# Minibinder design against a Streptomyces GGDEF domain protein

The target was a GGDEF domain-containing protein from Streptomyces, and the sequence used may represent a single domain. Its binding site combined a largely hydrophobic loop, a neighbouring helical patch and several charged side chains.

Target sequence: MTDLITTALAAASALGWVVHGLWMARRLNTARLDPLTGLATRHAFTVRARRVLRRREMSVLLLDLDGFKDVNDTYGHAAGDLLLAAVGQRLHSWCVEHGGFAGRLGGDEFAAVAAMDTDAAHDLSHALRNTPIDVGQAVLVPRISLGICLPHHRPTAPLAERLHAADQAMYAAKTLGTRWRLASEHTTHPSAAGRRAGRPGTHAALSR

Starting minibinder, 79 residues: SEKEKYKKFKAGLYNQLGIDPKMPEPDKEDKMIMYKYLGERLKKSKNPLEKKTIREVLEDVLKRTKDPEEIATIKEALR

Co-folded model of the target and the binder:
């Protein structure tokens, strides 16, 4: 009697978790926008970016927030969420002005497709950083690393290859402290293979 | 309290300006952005405690800074 009741309660609890998990997965899969930033989700961004790149020569960008964990640890997750929301809205506004769109890939990483040349790269980096963000108990200048793949850097390449080039440039910008960098005309960073292989949910996830 | 709010705000500004940092040291460009922002906020604020806090931070940074461009920017913010 007791063992049967205990087993039934365990099964009901497990079913409840499964049903909740499926409901959440369905909601996330049908969502086109990230609720925190209003940007495209990873999947929605990938679908749209592939479609646009078939028709137009556009730059592909990756960006992350340096020290985002430190912001959360120092000021709390509410502050980190405000920082993400503000950076996302600035990126959105800039992309609209440049015929493009942006997505949040997860955590503190963002991607975009836009009409961009070398001169515009400095302007974007400045536009993201030039006004501090009030996160309640603190005011922060966002720390940004930006990697940019211009159309001629990977001519006719699929999105995954352009994202990979942008990711290598973003990593170089972070390492060199330069705020932003353009992709090379070739994959030139021998150590980038480790980052590509060891960083789940970035460009590798998008290539699948 | 409002007094405690501005005590935390002051500590956060010192962190962002490289005085008692709890995060990676900000570079000169980031500090220059913050000086300009604080100057504008100082001029626009109608809260005496906020104005006092911002002025104290800028004056303290000015005493510690030797870079002529930073000095000029901080002085403009305090004007």
């Amino acid at each position: 009697m007791t063992d049967l009741i205990t087993t039934a309660l365990a099964a009901a609890s497990a079913l409840g978790w499964v049903v909740h998990g499926l409901w959440m997965a369905r909601r996330l899969n049908t969502a086109r926008l990230d609720p925190l930033t209003g940007l495209a989700t990873r999947h929605a961004f990938t679908v749209r970016a592939r479609r646009v790149l078939r028709r137009r020569e556009m730059s592909v960008l990756l960006l992350d927030l340096d020290g985002f964990k430190d912001v959360n640890d120092t000021y709390g997750h509410a502050a980190g969420d405000l920082l993400l929301a503000a950076v996302g809205q600035r990126l959105h506004s800039w992309c609209v002005e440049h015929g493009g769109f942006a997505g949040r890939l997860g955590g503190d990483e963002f991607a975009a497709v836009a009409a961009m040349d070398t001169d515009a790269a400095h302007d974007l980096s400045h536009a993201l950083r030039n006004t501090p963000i009030d996160v309640g108990q603190a005011v922060l200048v966002p720390r940004i690393s930006l990697g940019i793949c211009l159309p001629h850097h990977r001519p006719t390449a699929p999105l995954a290859e352009r994202l990979h080039a942008a990711d290598q440039a973003m990593y170089a910008a972070k390492t060199l402290g330069t705020r932003w960098r353009l992709a090379s005309e070739h994959t030139t960073h021998p150590s980038a293979a480790g980052r590509r292989a060891g960083r789940p949910g970035t460009h590798a996830a998008l290539s699948r | 309290s409002e007094k405690e709010k501005y005590k935390k705000f002051k500590a956060g500004l010192y962190n962002q300006l490289g005085i008692d940092p709890k995060m990676p040291e900000p570079d000169k460009e980031d500090k220059m952005i913050m000086y300009k922002y604080l100057g504008e906020r100082l001029k626009k604020s109608k809260n005496p405690l906020e104005k006092k806090t911002i002025r104290e931070v800028l004056e303290d940074v000015l005493k510690r800074t030797k870079d002529p461009e930073e000095i000029a920017t901080i002085k403009e913010a305090l004007r």

The target's loop included P132, D134, V139, L140 and V141, and its helical patch comprised D70, V71, T74 and Y75. Target R129, R143 and R179 supplied positive charge. The binder met this surface with its first two helices and the loop between them.

All structures and effects on binding described here were computed, not measured. Each round applied one or more swaps to the working design, meaning the best binder up to that point.

## 1. E2D and E25P

When E2D and E25P went into the binder, predicted affinity rose sharply. Position 2, in helix 1, had no stable target contact before or after, and loop position 25 only grazed target R143 as either residue. Elsewhere, binder M34 gained packing against target V141.

Proline may have stiffened the loop in a useful shape, but the contacts did not establish a cause, and neither swap was tested alone. Both were carried forward.

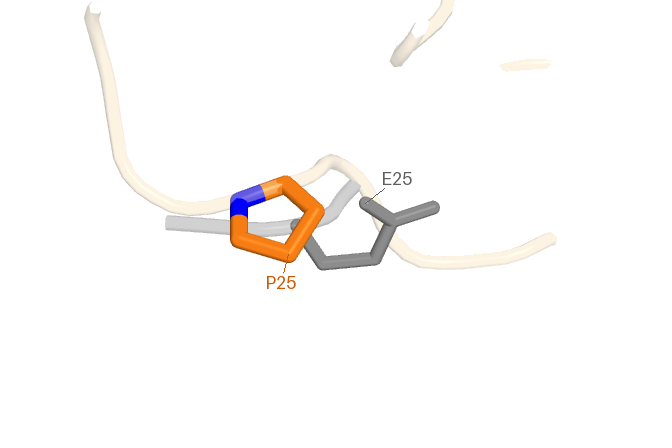
Close-up of E25P, with the old side chain gray and the new one orange; target residues, blue in close-ups, were too distant to be drawn here. Each close-up shows one of several predicted models, with close polar atoms joined by dashes; the text counts only contacts that most of the models share.

## 2. N15F and K22H

The pair N15F and K22H was predicted to underperform the working design by a wide margin. In helix 1, N15 had hydrogen-bonded to target Y75, which phenylalanine merely brushed. Loop position 22 lost its faint contact with target T74.

Binder Q16 traded its hydrogen bond to target Y75 for one to the V141 backbone, and binder M23 stopped packing against target T74 and Y75. A looser hold on the helical patch was a plausible cause, and the pair was dropped.

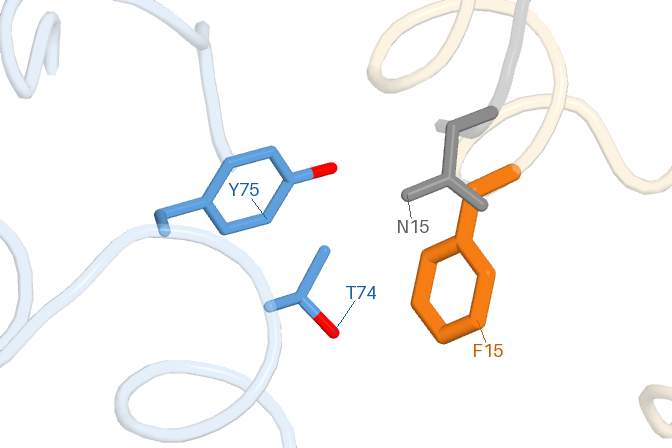
N15F beside target T74 and Y75.

## 3. K22L and D30K

K22L with D30K was computed to be strongly affinity-reducing. In the working design, K22 lightly touched target T74, while D30, in helix 2, formed salt bridges with target R129 and R179. The variant could not be placed reliably on the target and was discarded. Lysine facing those arginines would be expected to repel them, although K22L may also have contributed.

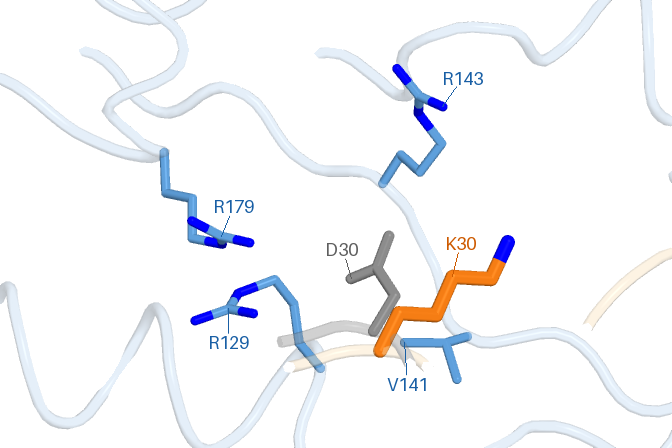
D30K with target R129, V141, R143 and R179.

## 4. P25V and D30Y

The variant carrying P25V and D30Y was modelled to bind far less tightly than the working design. Y30 rested against target V141 and R143, but the salt bridges to R129 and R179 were gone. V25 made no lasting target contact and lacked proline's backbone restraint. The new packing apparently could not offset one or both losses, and neither swap was kept.

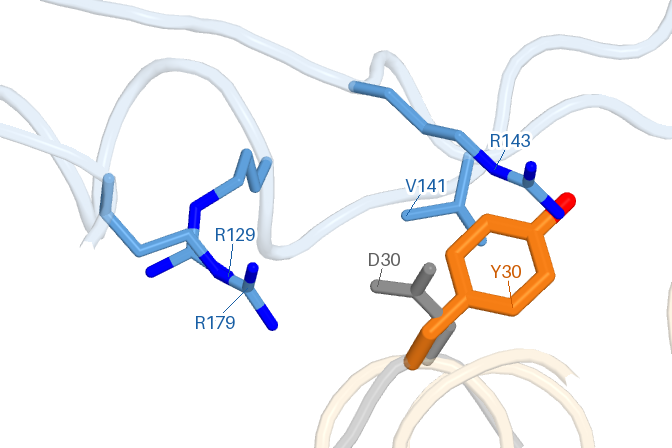
D30Y among target R129, V141, R143 and R179.

## 5. M34W

Putting M34W into the binder made predicted affinity fall steeply. M34, in helix 2, had nestled against target P132, V139 and V141, whereas the tryptophan variant had no dependable binding arrangement. Both residues are hydrophobic, so the large, rigid ring probably fitted this surface less well than a flexible chain. Methionine stayed.

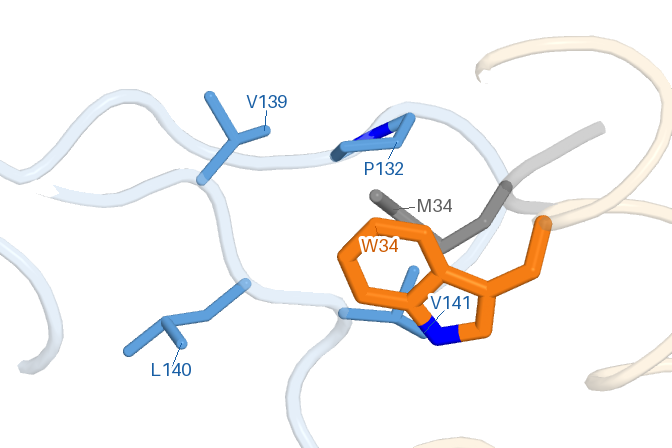
M34W against target P132, V139, L140 and V141.

## 6. E29A and D30R

E29A and D30R together fell far behind the working design in predicted binding. Both original helix 2 residues had formed salt bridges with target R129 and R179. The swaps removed both acids and put a positive charge opposite the arginines, and the variant's placement became uncertain. Charge mismatch was the likely problem, though each swap's share was unknown. Both were set aside.

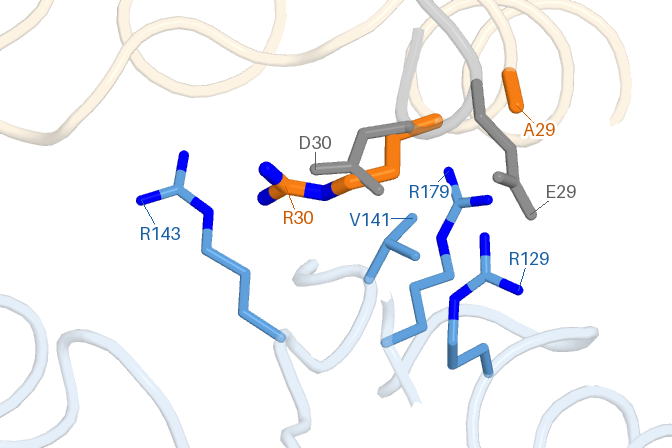
E29A and D30R near target R129, V141, R143 and R179.

## 7. N15M

The prediction for N15M was a large reduction in affinity. Methionine lay against target T74 in place of asparagine's hydrogen bond to Y75. Binder Q16 again switched from target Y75 to the V141 backbone, and binder M23 lost packing with target D70 and T74. This single swap suggested that position 15 suited a short polar group better than a longer hydrophobic one. It was not kept.

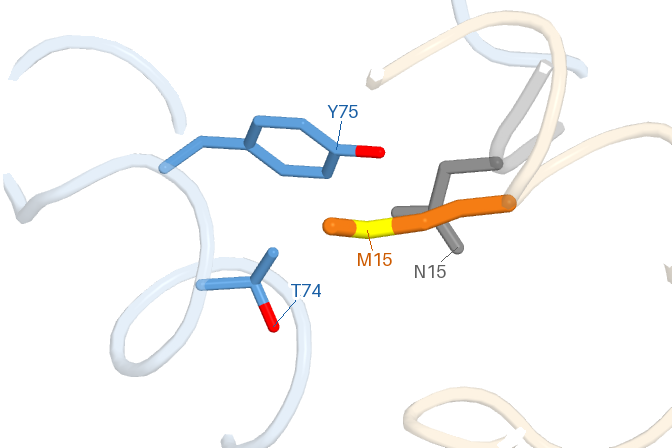
N15M next to target T74 and Y75.

## 8. E29D

The E29D variant was expected to bind about as tightly as the working design. E29 had formed salt bridges with target R129 and R179 and also packed against R179. Aspartate, one carbon shorter, scarcely reached either. Those direct bridges therefore seemed dispensable, perhaps because the negative charge remained nearby. With no clear gain, the working design retained E29.

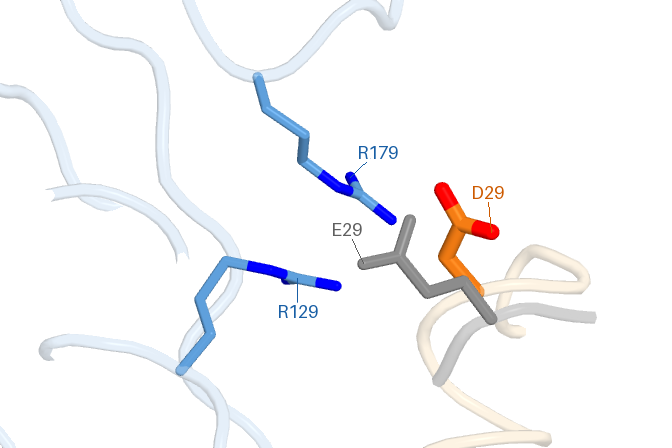
E29D with target R129 and R179.

## 9. E29D and M34F

With E29D and M34F in the binder, computed affinity dropped sharply. D29 again only skimmed target R129 and R179, while F34 met the same target residues as methionine had: P132, V139 and V141.

Since E29D alone had been roughly neutral, M34F was the likelier cause. Its unchanged partners did not explain the loss, though a flat ring may have matched their shape poorly. The pair was dropped.

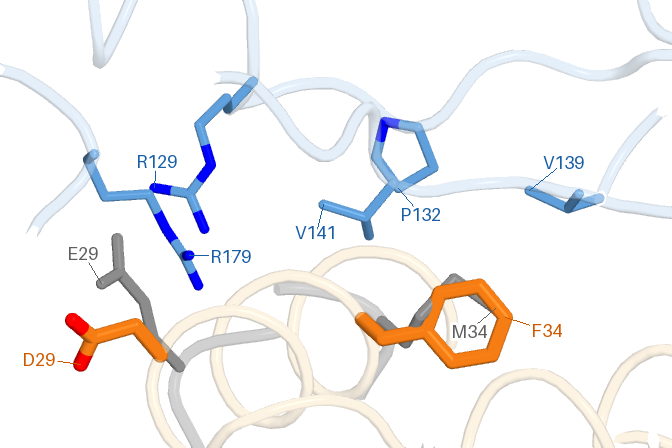
E29D and M34F with target R129, P132, V139, V141 and R179.

## 10. D27T and I33K

The combination of D27T and I33K was predicted to perform much worse than the working design. Loop residue D27 had formed a salt bridge with target R179, and I33, in helix 2, had packed against target N130, P132 and V141. No trustworthy bound structure emerged. Losing the acid, placing a charge on a mostly nonpolar surface, or both could have been responsible, and neither swap was retained.

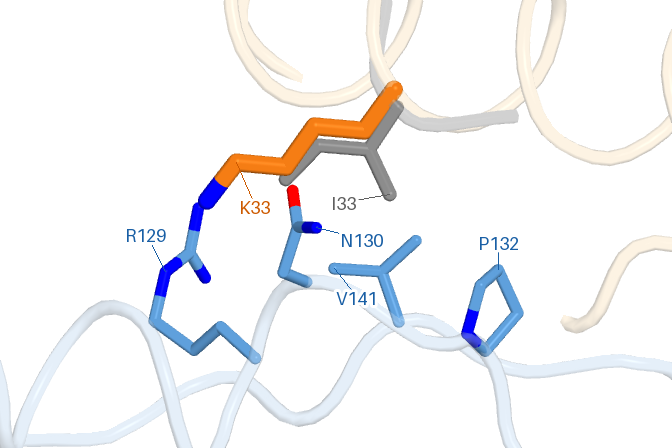
I33K laid onto the earlier design's pose, with target R129, N130, P132 and V141.

## 11. M34R

M34R came out as strongly affinity-reducing in the prediction. Arginine hydrogen-bonded to the backbone of target V139 and still lay against V141, but gave up packing with P132 and V139.

Binder L13 gained contact with target V139, and binder Q16 shifted from target L140 to A138. Binder M23 lost target D70, and the binder's P24 backbone lost its hydrogen bond to target R143. The new contacts apparently did not replace methionine's hydrophobic fit, so M34 remained.

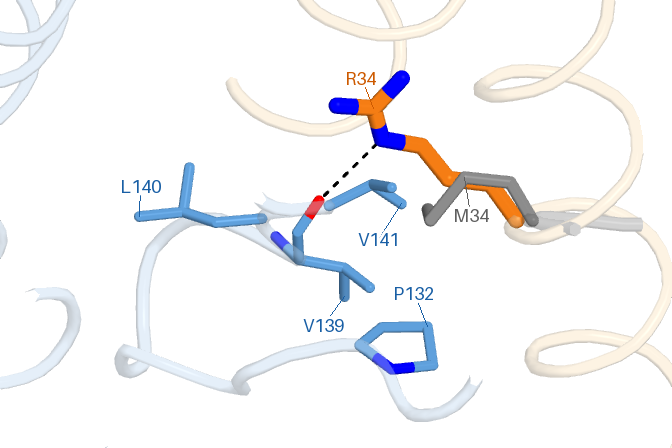
M34R beside target P132, V139, L140 and V141.

## 12. N15D

The N15D variant was modelled to bind more tightly than the working design. Aspartate, similar in size to asparagine, preserved the hydrogen bond to target Y75, and binder L13 gained packing against target V139. The carboxylate may have accepted a stronger hydrogen bond from the tyrosine.

Binder Q16 lost its bond to target Y75 here too, so that loss alone was unlikely to explain rounds 2 and 7. N15D joined E2D and E25P in the working design.

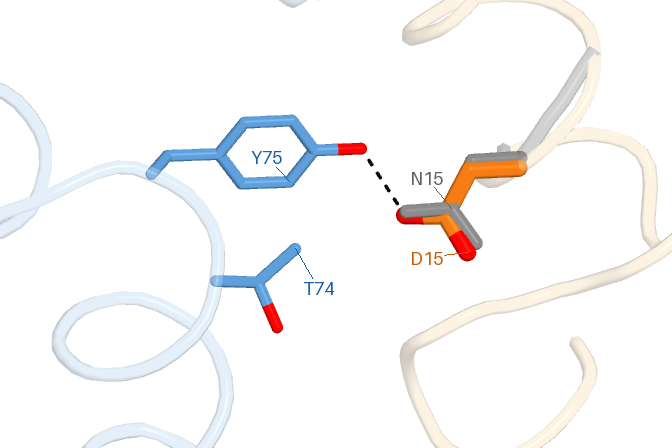
N15D alongside target T74 and Y75.

## 13. R41Y

Introducing R41Y greatly lowered predicted affinity. R41, in helix 2, had formed a salt bridge with target D134, and the tyrosine variant could not be positioned with confidence. A neutral ring cannot reproduce that charge pairing, which may have anchored this end of the helix. Arginine was retained.

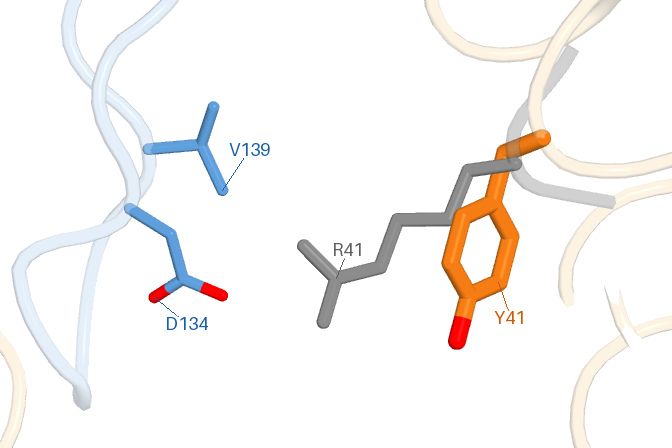
R41Y superimposed on the earlier design's pose, with target D134 and V139.

## 14. Q16I and K22Y

Q16I with K22Y trailed the working design by a large predicted margin. Q16, in helix 1, had rested on target L140, and loop residue K22 by now packed against target T74. The variant gave no reliable complex. Replacing flexible polar chains with branched or aromatic ones might have disturbed the fit, but the cause was unresolved, and both swaps were discarded.

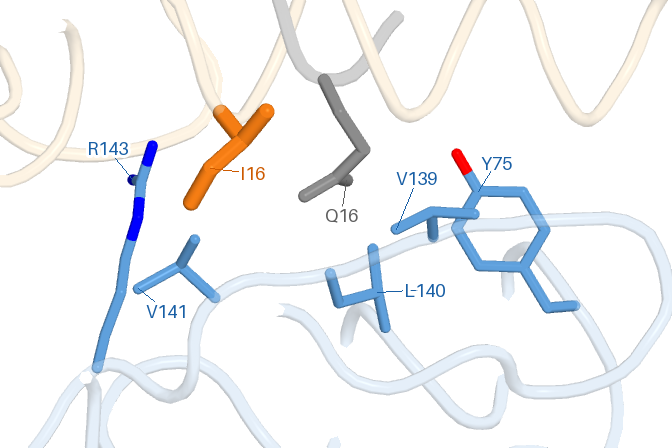
Q16I with target Y75, V139, L140, V141 and R143.

## 15. M34R with D15 in place

M34R, repeated on the working design that now carried D15, was computed to reduce affinity severely. As before, arginine bonded to the backbone of target V139 and kept V141, while losing packing with P132 and V139. Binder D30 gained contact with target V141, and binder I33 lost target N130.

The surrounding changes differed from round 11, pointing to the lost packing at position 34 as the common cause. The swap was not carried forward.

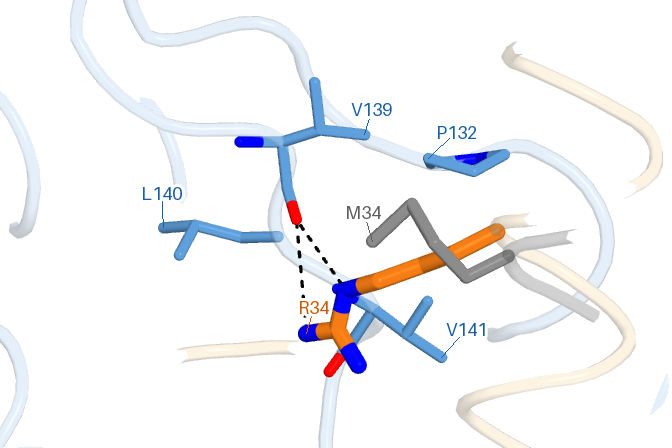
M34R near target P132, V139, L140 and V141.

## 16. M23H and A72K

The variant with M23H and A72K was predicted to bind much less tightly than the working design. Loop residue M23 had spanned target D70, V71, T74 and Y75, whereas histidine kept only D70. Position 72, in helix 4, had no persistent target contact in either form.

Binder L13, D15 and K22 lost their respective contacts with target V139, Y75 and T74, while binder Q16 and D30 gained contacts with target V141. These changes suggested that the more polar histidine covered the helical patch poorly, though an effect of A72K could not be excluded. Both were dropped.

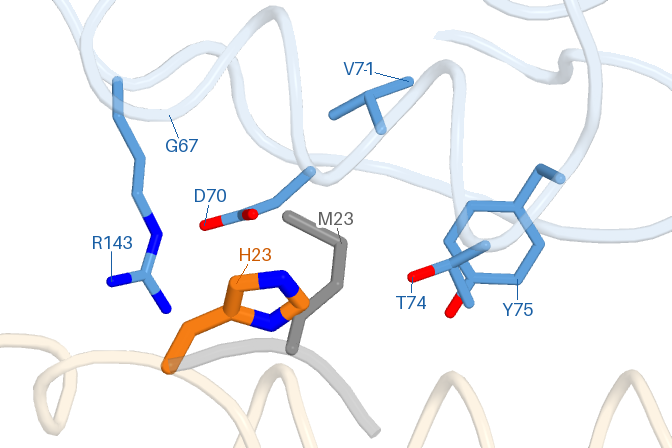
M23H with target G67, D70, V71, T74, Y75 and R143.

## The final design

The best design carried E2D, N15D and E25P. Its interface was modelled with confidence, and its predicted binding was far better than that of the starting design.

Final sequence: SDKEKYKKFKAGLYDQLGIDPKMPPPDKEDKMIMYKYLGERLKKSKNPLEKKTIREVLEDVLKRTKDPEEIATIKEALR

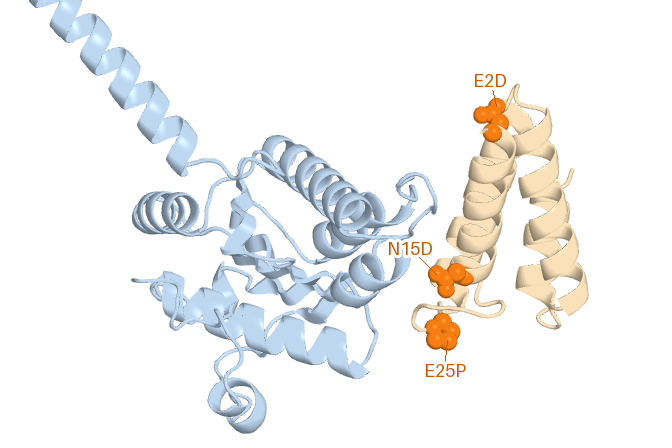
The whole final complex, with the target pale blue, the binder pale orange and the side chains changed by E2D, N15D and E25P as orange spheres.

## What this target wants from a binder

The predictions favored hydrophobic cover for the target's loop around P132, V139 and V141, supplied by binder F9, L13, I33, M34 and Y37, with Q16 against target L140. At position 34, flexible methionine was preferred to aromatic rings or arginine.

At the helical patch, they favored a short hydrogen-bonding residue at binder position 15 facing target Y75, with aspartate the best tried. Binder M23 spread across this patch, with K22 beside it. Proline at 25 belonged to a favorable pair with D2, though its own contribution was never isolated.

The favored charge pattern set binder D27, E29 and D30 opposite the target's R129 and R179 pair, and binder R41 opposite target D134. Position 29 tolerated a shorter acid.

The predictions argued against large hydrophobic residues at 15, aromatic or positive residues at 34, and tyrosine in place of R41. On the less direct evidence of paired swaps, they also discouraged removing the acids at 27 or 30, adding positive charge at 30 or 33, and replacing Q16, K22 or M23.